# Nanobody variants against a deazaflavin-dependent oxidoreductase

The target is a bacterial deazaflavin-dependent oxidoreductase of the nitroreductase family.

Target sequence: MVLPERLAHFNRVVTNRVTGPFAGWLPGFGVVVHKGRRSGKEFRTPLNVFRTDEGFVVALTYGPDTDWVKNVLAAGHADLVTRGRKWRVSDPRLMHDGSRRPMPPGVRQFLGLVGVEDFLLLRRE

Starting nanobody (VHH), numbered sequentially along the chain: QVQLQESGGGLVQPGGSLRLSCAASGTIFNLKYMGWYRQAPGKERELVASINKNGRADYAESVEGRFTISRDNVKNTLYLQMNSLKPEDTAMYYCRDYYDNSWGQGTQVTVSS

Co-folded model of the target and the binder:
């Protein structure tokens, strides 16, 4: 199960309009800057991101087959704007975890309700 | 940990065909999301094709219609059928398992007249 359509639409619109320039400062929020694998153009995609010991983890609320995930996997690197900073990230890999252990406990339960079990791990450079 | 070994590369004339294989061994829990990459001398490594857990394939524009990625989960082997080969397809080809973040050692494909 993924997020309801209205909630997903509201979240994207509000994030882009209200928090756009400041999305990188909010805890648990970030923007991935990635290069289109066909066009070569730069794209910016808001996402939920959390720190790990080696870098960052992103819950794949729309699954691992979205264009931004494919772009990051294809390039092998990206820039990530979070916590008021721009980070170079590399070595992207997928992770499946039915217990959602990479997430904080409250987030873990929410993702369980919507059926998210896939994550993208990114190494901080 | 999955170990990946590519094979099937070689020298071929323009317009020819090759079939690359990537054998997986080690601790395997079904290869879910895999891809083929290539790297030509002096260029960045680029994605050629990927195949997800449901068998859906995604291709680089430069190879679409000429290359076909496939997977045999019984043999734990990933394939890349390369038809209508061009000199610009010359590169070292690597396979990758995205969930285990494993890469093979590569197999050379050379297309020249």
């Amino acid at each position: 199960m993924v997020l309801p359509e209205r909630l997903a639409h509201f979240n994207r619109v509000v994030t882009n309009r209200v928090t756009g320039p400041f999305a990188g400062w909010l805890p648990g929020f970030g923007v991935v800057v990635h290069k289109g694998r066909r066009s070569g153009k730069e794209f910016r995609t808001p996402l939920n991101v959390f720190r790990t010991d080696e870098g960052f983890v992103v819950a794949l609320t729309y699954g691992p087959d979205t264009d931004w995930v494919k772009n990051v996997l294809a390039a092998g690197h990206a820039d990530l704007v979070t916590r008021g900073r721009k980070w170079r990230v590399s070595d992207p890999r997928l992770m499946h975890d039915g217990s959602r252990r990479p997430m904080p406990p409250g987030v873990r339960q929410f993702l369980g309700l919507v059926g998210v079990e896939d994550f993208l791990l990114l190494r901080r450079e | 940990q999955v170990q990946l070994q590519e094979s099937g590369g070689g020298l071929v004339q323009p317009g020819g065909s090759l079939r690359l294989s990537c054998a997986a061994s080690g601790t395997i829990f079904n290869l879910k999301y895999m891809g083929w990459y290539r790297q030509a001398p002096g260029k960045e490594r680029e994605l050629v094709a990927s195949i997800n857990k449901n068998g859906r394939a995604d291709y680089a524009e430069s190879v679409e219609g000429r290359f076909t990625i496939s997977r045999d989960n019984v043999k734990n082997t990933l394939y890349l059928q390369m038809n209508s080969l061009k000199p610009e397809d010359t590169a070292m080809y690597y396979c990758r398992d995205y969930y285990d973040n494993s890469w093979g050692q590569g197999t050379q494909v050379t297309v020249s007249s």

All structures and binding effects described here are computed predictions, not measurements.

## CDR3 at the target's Leu73 and Leu94

The first variant is Tyr98→Phe in the nanobody's CDR3. Tyr98 packs against the target's Leu73 and Leu94, and its backbone hydrogen-bonds to that of Leu94. The mutation is predicted to be beneficial, and this variant becomes the parent. Phe98 keeps the same contacts, so the gain may come from removing a polar hydroxyl from a nonpolar site.

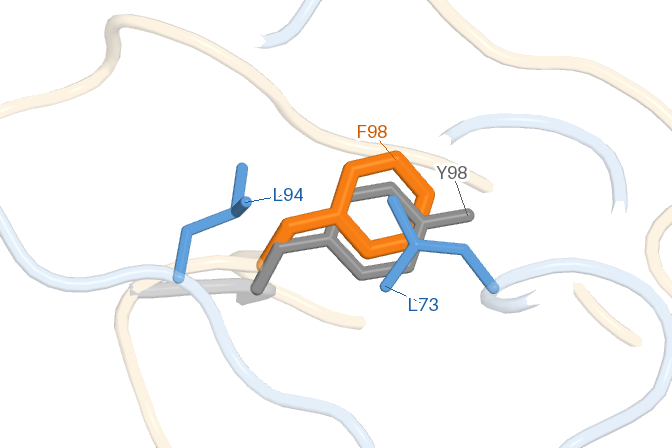
Tyr98→Phe beside Leu73 and Leu94, with the old side chain gray, the new one orange and target residues blue. The close-ups each come from a single predicted structure, whose polar contacts are dashed; a bond that most other predictions lack is treated as absent in the text.

Asn52→Trp in CDR2 comes with Phe98→Tyr. Asn52 touches and hydrogen-bonds to the target's Asp65, while Phe98 lies against the leucines. The variant scores below the parent. Trp52 keeps the Asp65 contacts and reaches the target's Pro64, but Tyr98 loses Leu94. The reversion alone could account for the drop, leaving tryptophan's effect unknown.

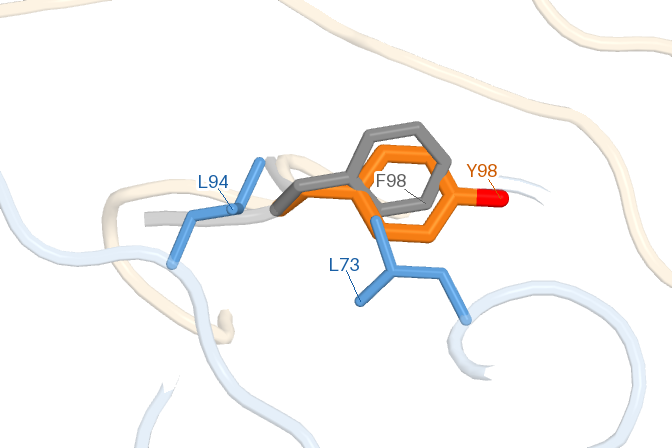
Phe98→Tyr with the target's Leu73 and Leu94.

## CDR2 at the target's Arg37, Arg38 and Lys70

Asp58→Gly removes a CDR2 carboxylate that forms salt bridges with the target's Arg37 and Lys70. The mutation is predicted to be strongly deleterious. No reliable bound arrangement emerges, which suggests that this charge pairing helps anchor the nanobody, although glycine may also loosen the backbone.

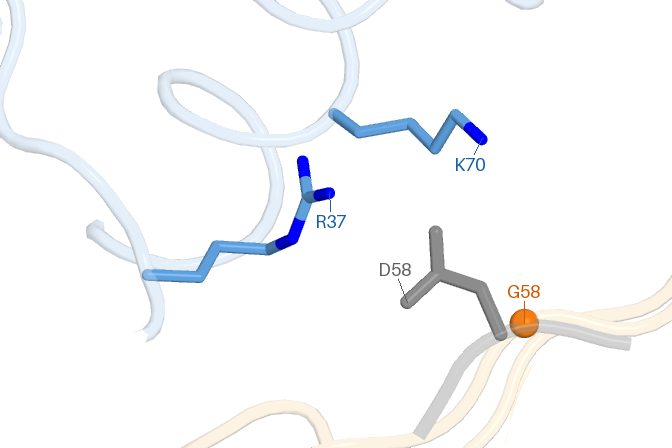
Asp58→Gly with the target's Arg37 and Lys70.

Asp58→Thr and Phe98→Glu together alter that salt-bridging residue and the ring on the target's leucines. This variant scores far below the parent. Its placement on the target is also uncertain. Losing the charge at 58 or putting one into a nonpolar site at 98 could each be responsible.

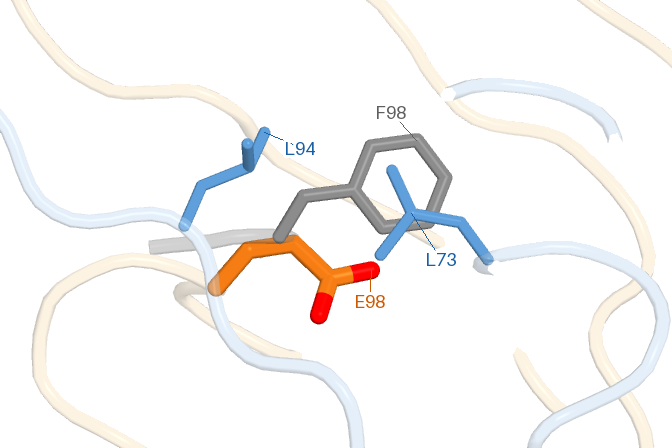
Phe98→Glu with the target's Leu73 and Leu94.

Tyr59→Leu changes a CDR2 residue whose backbone hydrogen-bonds to the target's Arg38. The prediction is neutral, and the parent keeps tyrosine. Leu59 makes the same bond, as expected for a contact that does not use the side chain.

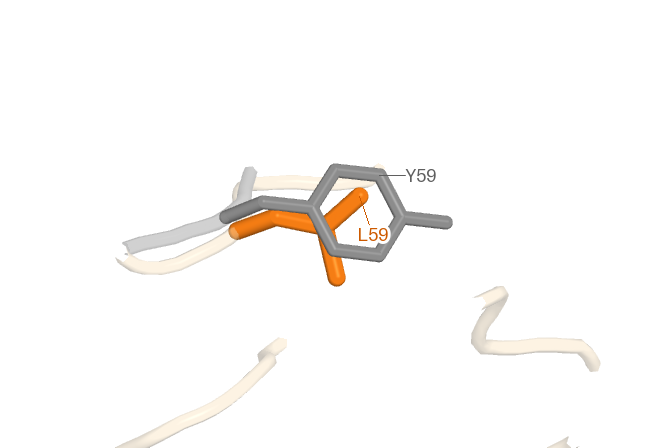
Tyr59→Leu, with no target residue near enough to be drawn.

## CDR3 along the target's Arg93 to His96, with CDR1 and CDR2

Phe29→Ser in CDR1 is paired with Asn101→Lys in CDR3. Phe29 has no persistent target contact, and Asn101 rests against the target's Arg93. The pair scores above the parent and is carried forward. Ser29 still makes no steady contact and Lys101 still rests on Arg93, so the contacts neither explain the gain nor assign it to either mutation.

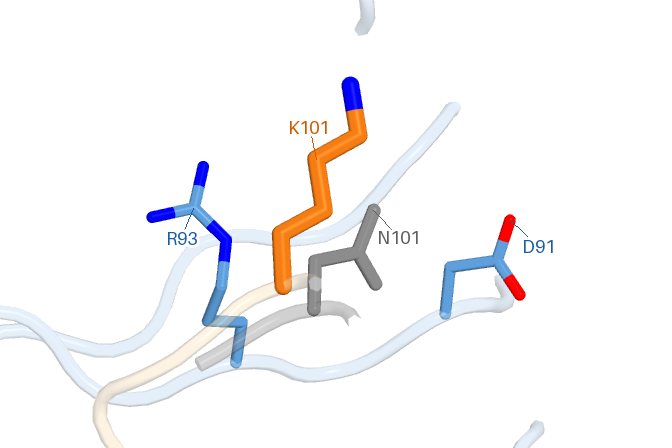
Asn101→Lys with the target's Asp91 and Arg93.

The next variant combines Phe98→Leu, at the target's leucines, with Lys101→Gln, at its Arg93. A strongly deleterious effect is predicted. Gln101 stays on Arg93, but Leu98 only grazes Leu73 and Leu94. The nanobody's Tyr37 and Arg96 lose their hydrogen bonds to the target backbone, though polar contacts appear elsewhere. Leucine may be too small to fill the site, but its effect is not isolated.

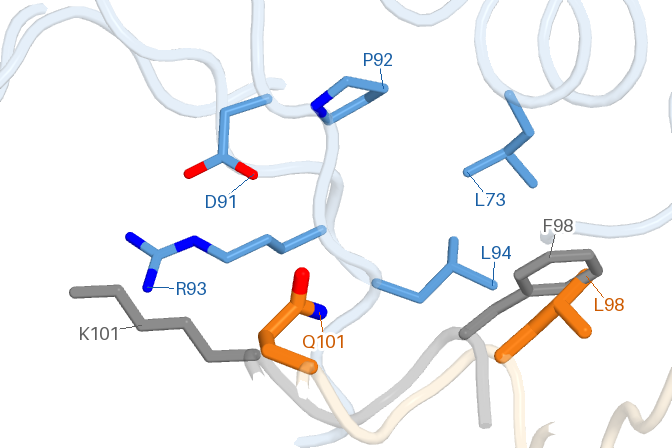
Phe98→Leu and Lys101→Gln with the target's Leu73, Asp91, Pro92, Arg93 and Leu94.

Asn52→Asp accompanies Tyr99→Arg. Asn52 lies against the target's Asp65, while Tyr99 covers its Leu94, Met95 and His96 and hydrogen-bonds to its Asp118. The variant falls far below the parent in score. Asp52 sets a negative charge next to Asp65, and Arg99 loses Met95 and the Asp118 bond. Repulsion and poorer fit may both contribute.

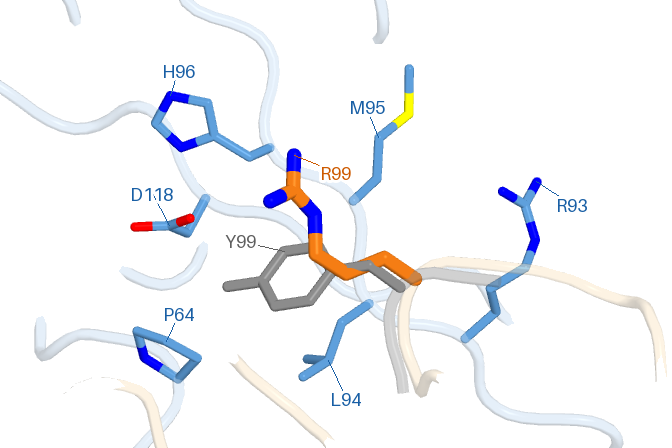
Tyr99→Arg with target residues including Leu94, Met95, His96 and Asp118.

Tyr99→Ser, on its own, removes the ring from that same target strand and the hydroxyl from beside Asp118. It is predicted to be highly deleterious. Ser99 makes only faint contact with Arg93 and Leu94, and the nanobody's Leu31 now meets Leu94 and His96. Serine retains a hydroxyl but probably lacks the area to cover the strand and the length to reach Asp118.

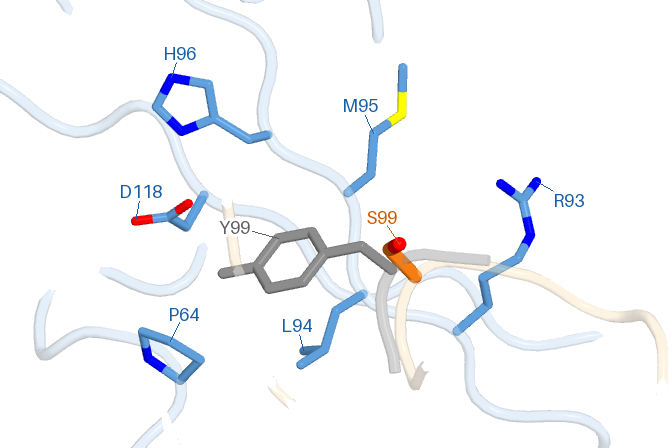
Tyr99→Ser with target residues including Arg93, Leu94, His96 and Asp118.

Asp100→Thr replaces a CDR3 residue that only brushes the target's Arg93. The variant scores below the parent. Thr100 is just as peripheral, but neighbouring Tyr99 loses its bond to the target's Asp118, while Asn52 gains one to Asp65. Aspartate may therefore matter indirectly, by shaping the loop.

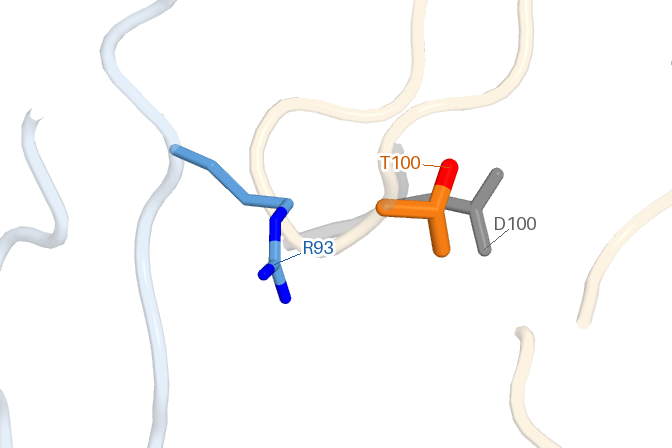
Asp100→Thr with the target's Arg93.

Ala57→Thr, at a CDR2 position without steady target contact, is combined with Phe98→Tyr at the leucines. The combination is predicted to be deleterious. Thr57 adds no lasting contact, and Tyr98 retains those of Phe98. Elsewhere, despite some new contacts, Asp58 loses the target's Lys70, and Tyr99 loses its His96 and Asp118. The result fits the earlier preference for phenylalanine, though Thr57 may contribute.

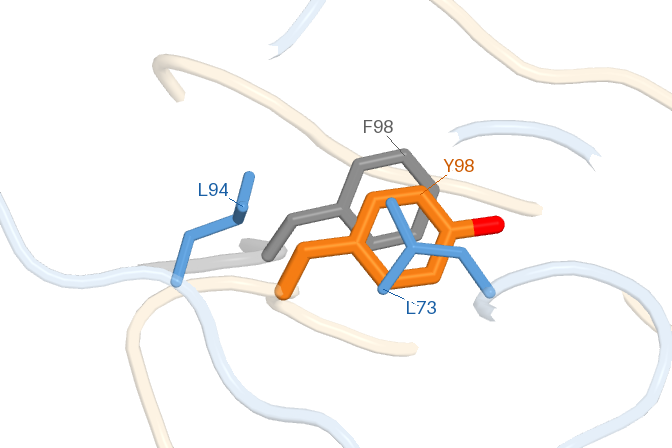
Phe98→Tyr with the target's Leu73 and Leu94.

## CDR1 and CDR2 at the target's His96 and Asp65

Lys32→Arg in CDR1 comes with Asn52→Phe. Lys32 has no consistent partner, and Asn52 sits against the target's Asp65. This variant scores above the parent and replaces it. Arg32 packs against and hydrogen-bonds to the target's His96, Phe52 spans Pro64 and Asp65, and the nanobody's Arg56 gains a salt bridge to Asp65. The guanidinium's reach and the ring's broader surface are both plausible sources of the gain.

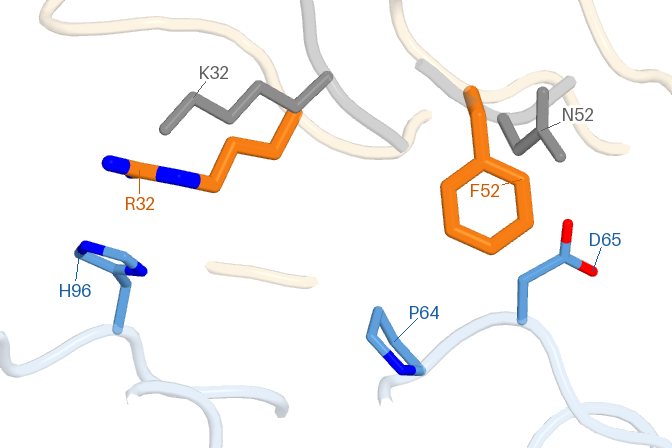
Lys32→Arg and Asn52→Phe with the target's Pro64, Asp65 and His96.

Arg56→Tyr changes the CDR2 residue now paired with the target's Asp65. The prediction is deleterious. Tyr56 touches Asp65 but cannot form a salt bridge, and Asp58 loses its bridge to the target's Lys70. The missing positive charge is a likely cause.

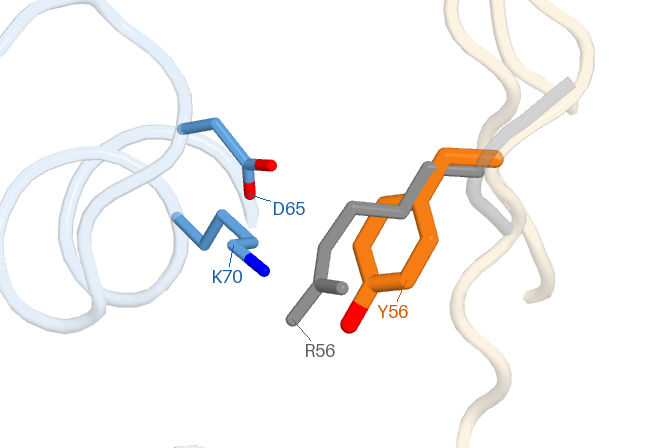
Arg56→Tyr with the target's Asp65 and Lys70.

Arg32→Leu and Phe98→Trp alter the residues on the target's His96 and its leucines, respectively. Together they score far below the parent. Leu32 loses His96, and Trp98 keeps its backbone bond to Leu94 but packs only against Leu73. The nanobody's Leu47 and Arg96 also lose contacts, while Lys101 gains a salt bridge to the target's Asp91. Tryptophan may be too bulky here, but the loss of arginine could matter as much.

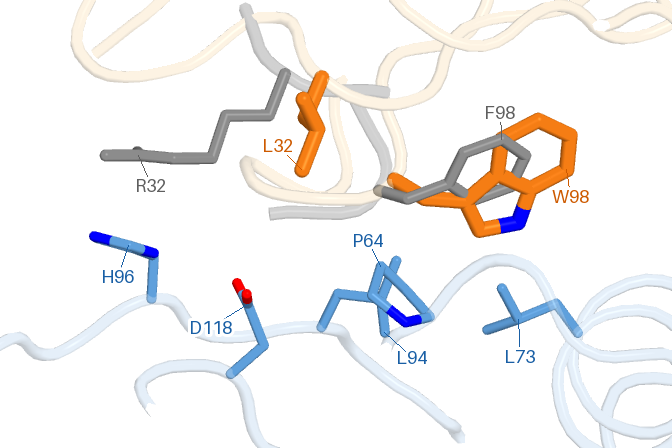
Arg32→Leu and Phe98→Trp with target residues including Leu73, Leu94 and His96.

Arg32→Tyr, at the target's His96, is paired with Asp100→Asn, at the fringe of its Arg93. The pair is predicted to be strongly deleterious. Tyr32 lies against Pro64 and His96 without the hydrogen bond, and Asn100 remains marginal. Packing alone may not substitute for arginine, although the earlier change at 100 was also unfavorable.

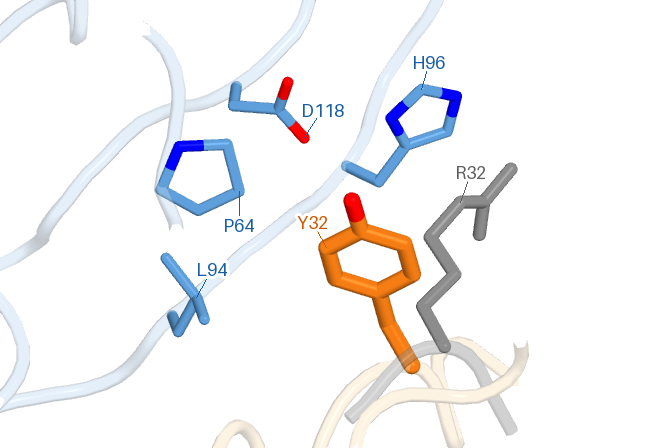
Arg32→Tyr with target residues including Pro64 and His96.

Arg32→Leu is combined with Tyr59→Trp, changing the partner of the target's His96 and the residue whose backbone bonds to its Arg38. The variant scores far below the parent. Trp59 preserves the backbone bond, while Leu32 touches His96 but cannot hydrogen-bond to it. New salt bridges, from Asp58 to the target's Arg38 and from Lys101 to its Asp91, do not compensate. Losing Arg32 is the likelier cause, though Trp59 is untested alone.

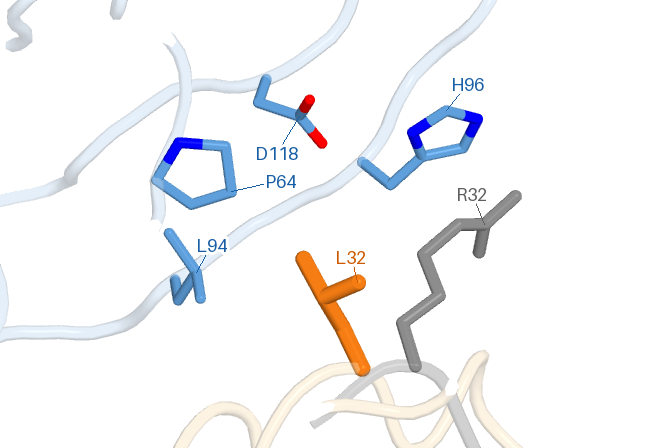
Arg32→Leu with target residues including His96 and Asp118.

Arg56→Lys exchanges the basic side chain that pairs with the target's Asp65. The mutation is predicted to be neutral, and the parent keeps arginine. Lys56 preserves the salt bridge, although it lies near the target's positively charged Lys70 and Asp58 loses its bridge to that residue. Since tyrosine also disrupts the Lys70 bridge yet scores lower, positive charge appears to be what counts at 56.

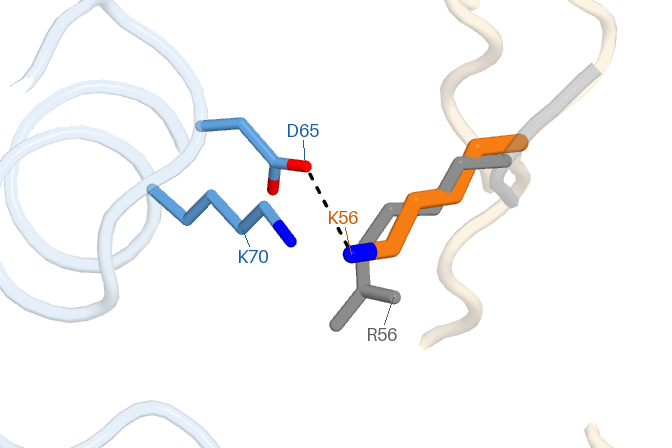
Arg56→Lys with the target's Asp65 and Lys70.

## The whole interface

The best design carries Phe29→Ser, Lys32→Arg, Asn52→Phe, Tyr98→Phe and Asn101→Lys. It scores far above the starting nanobody, and its interface is modelled with confidence.

Final sequence: QVQLQESGGGLVQPGGSLRLSCAASGTISNLRYMGWYRQAPGKERELVASIFKNGRADYAESVEGRFTISRDNVKNTLYLQMNSLKPEDTAMYYCRDFYDKSWGQGTQVTVSS

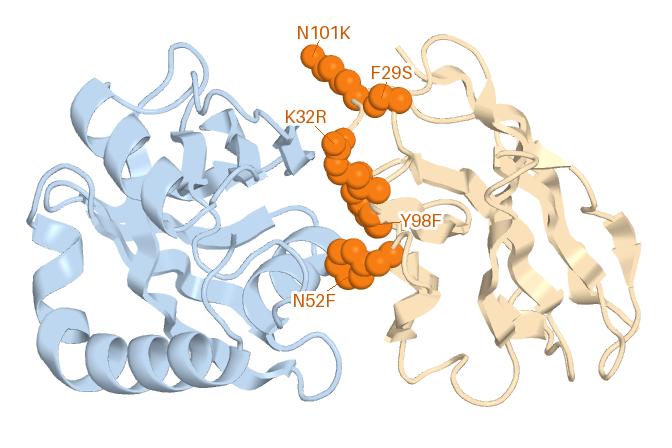
The final complex, with the target pale blue, the nanobody pale orange and side chains that differ from the start as orange spheres.

## What the target wants from a binder

The predictions favor neighbouring aromatic residues in CDR3: phenylalanine at 98 against the target's Leu73 and Leu94, and tyrosine at 99 along Leu94 to His96, reaching Asp118. They also favor complementary charges in CDR2, with aspartate at 58 facing the target's Arg37 and Lys70, and arginine or lysine at 56 facing Asp65. Arg32 at the target's His96 and Phe52 over its Pro64 and Asp65 are favored as a pair, as are Ser29 and Lys101, for less clear reasons.

Untested supporting contacts join the nanobody's Tyr33, Tyr37, Leu47, Glu64 and Arg96 to the target's leucines, Leu73 backbone, Ala74, Arg38 and Pro92 backbone, respectively. Position 59 contributes through its backbone and tolerates leucine.

The predictions argue against removing the charge at 56 or 58, shrinking Tyr99, restoring tyrosine at 98, or replacing Asp100 despite its marginal contact. On evidence from combined mutations only, they also disfavor leucine, tryptophan or glutamate at 98, arginine at 99, leucine or tyrosine at 32, and an acid at 52 beside the target's Asp65.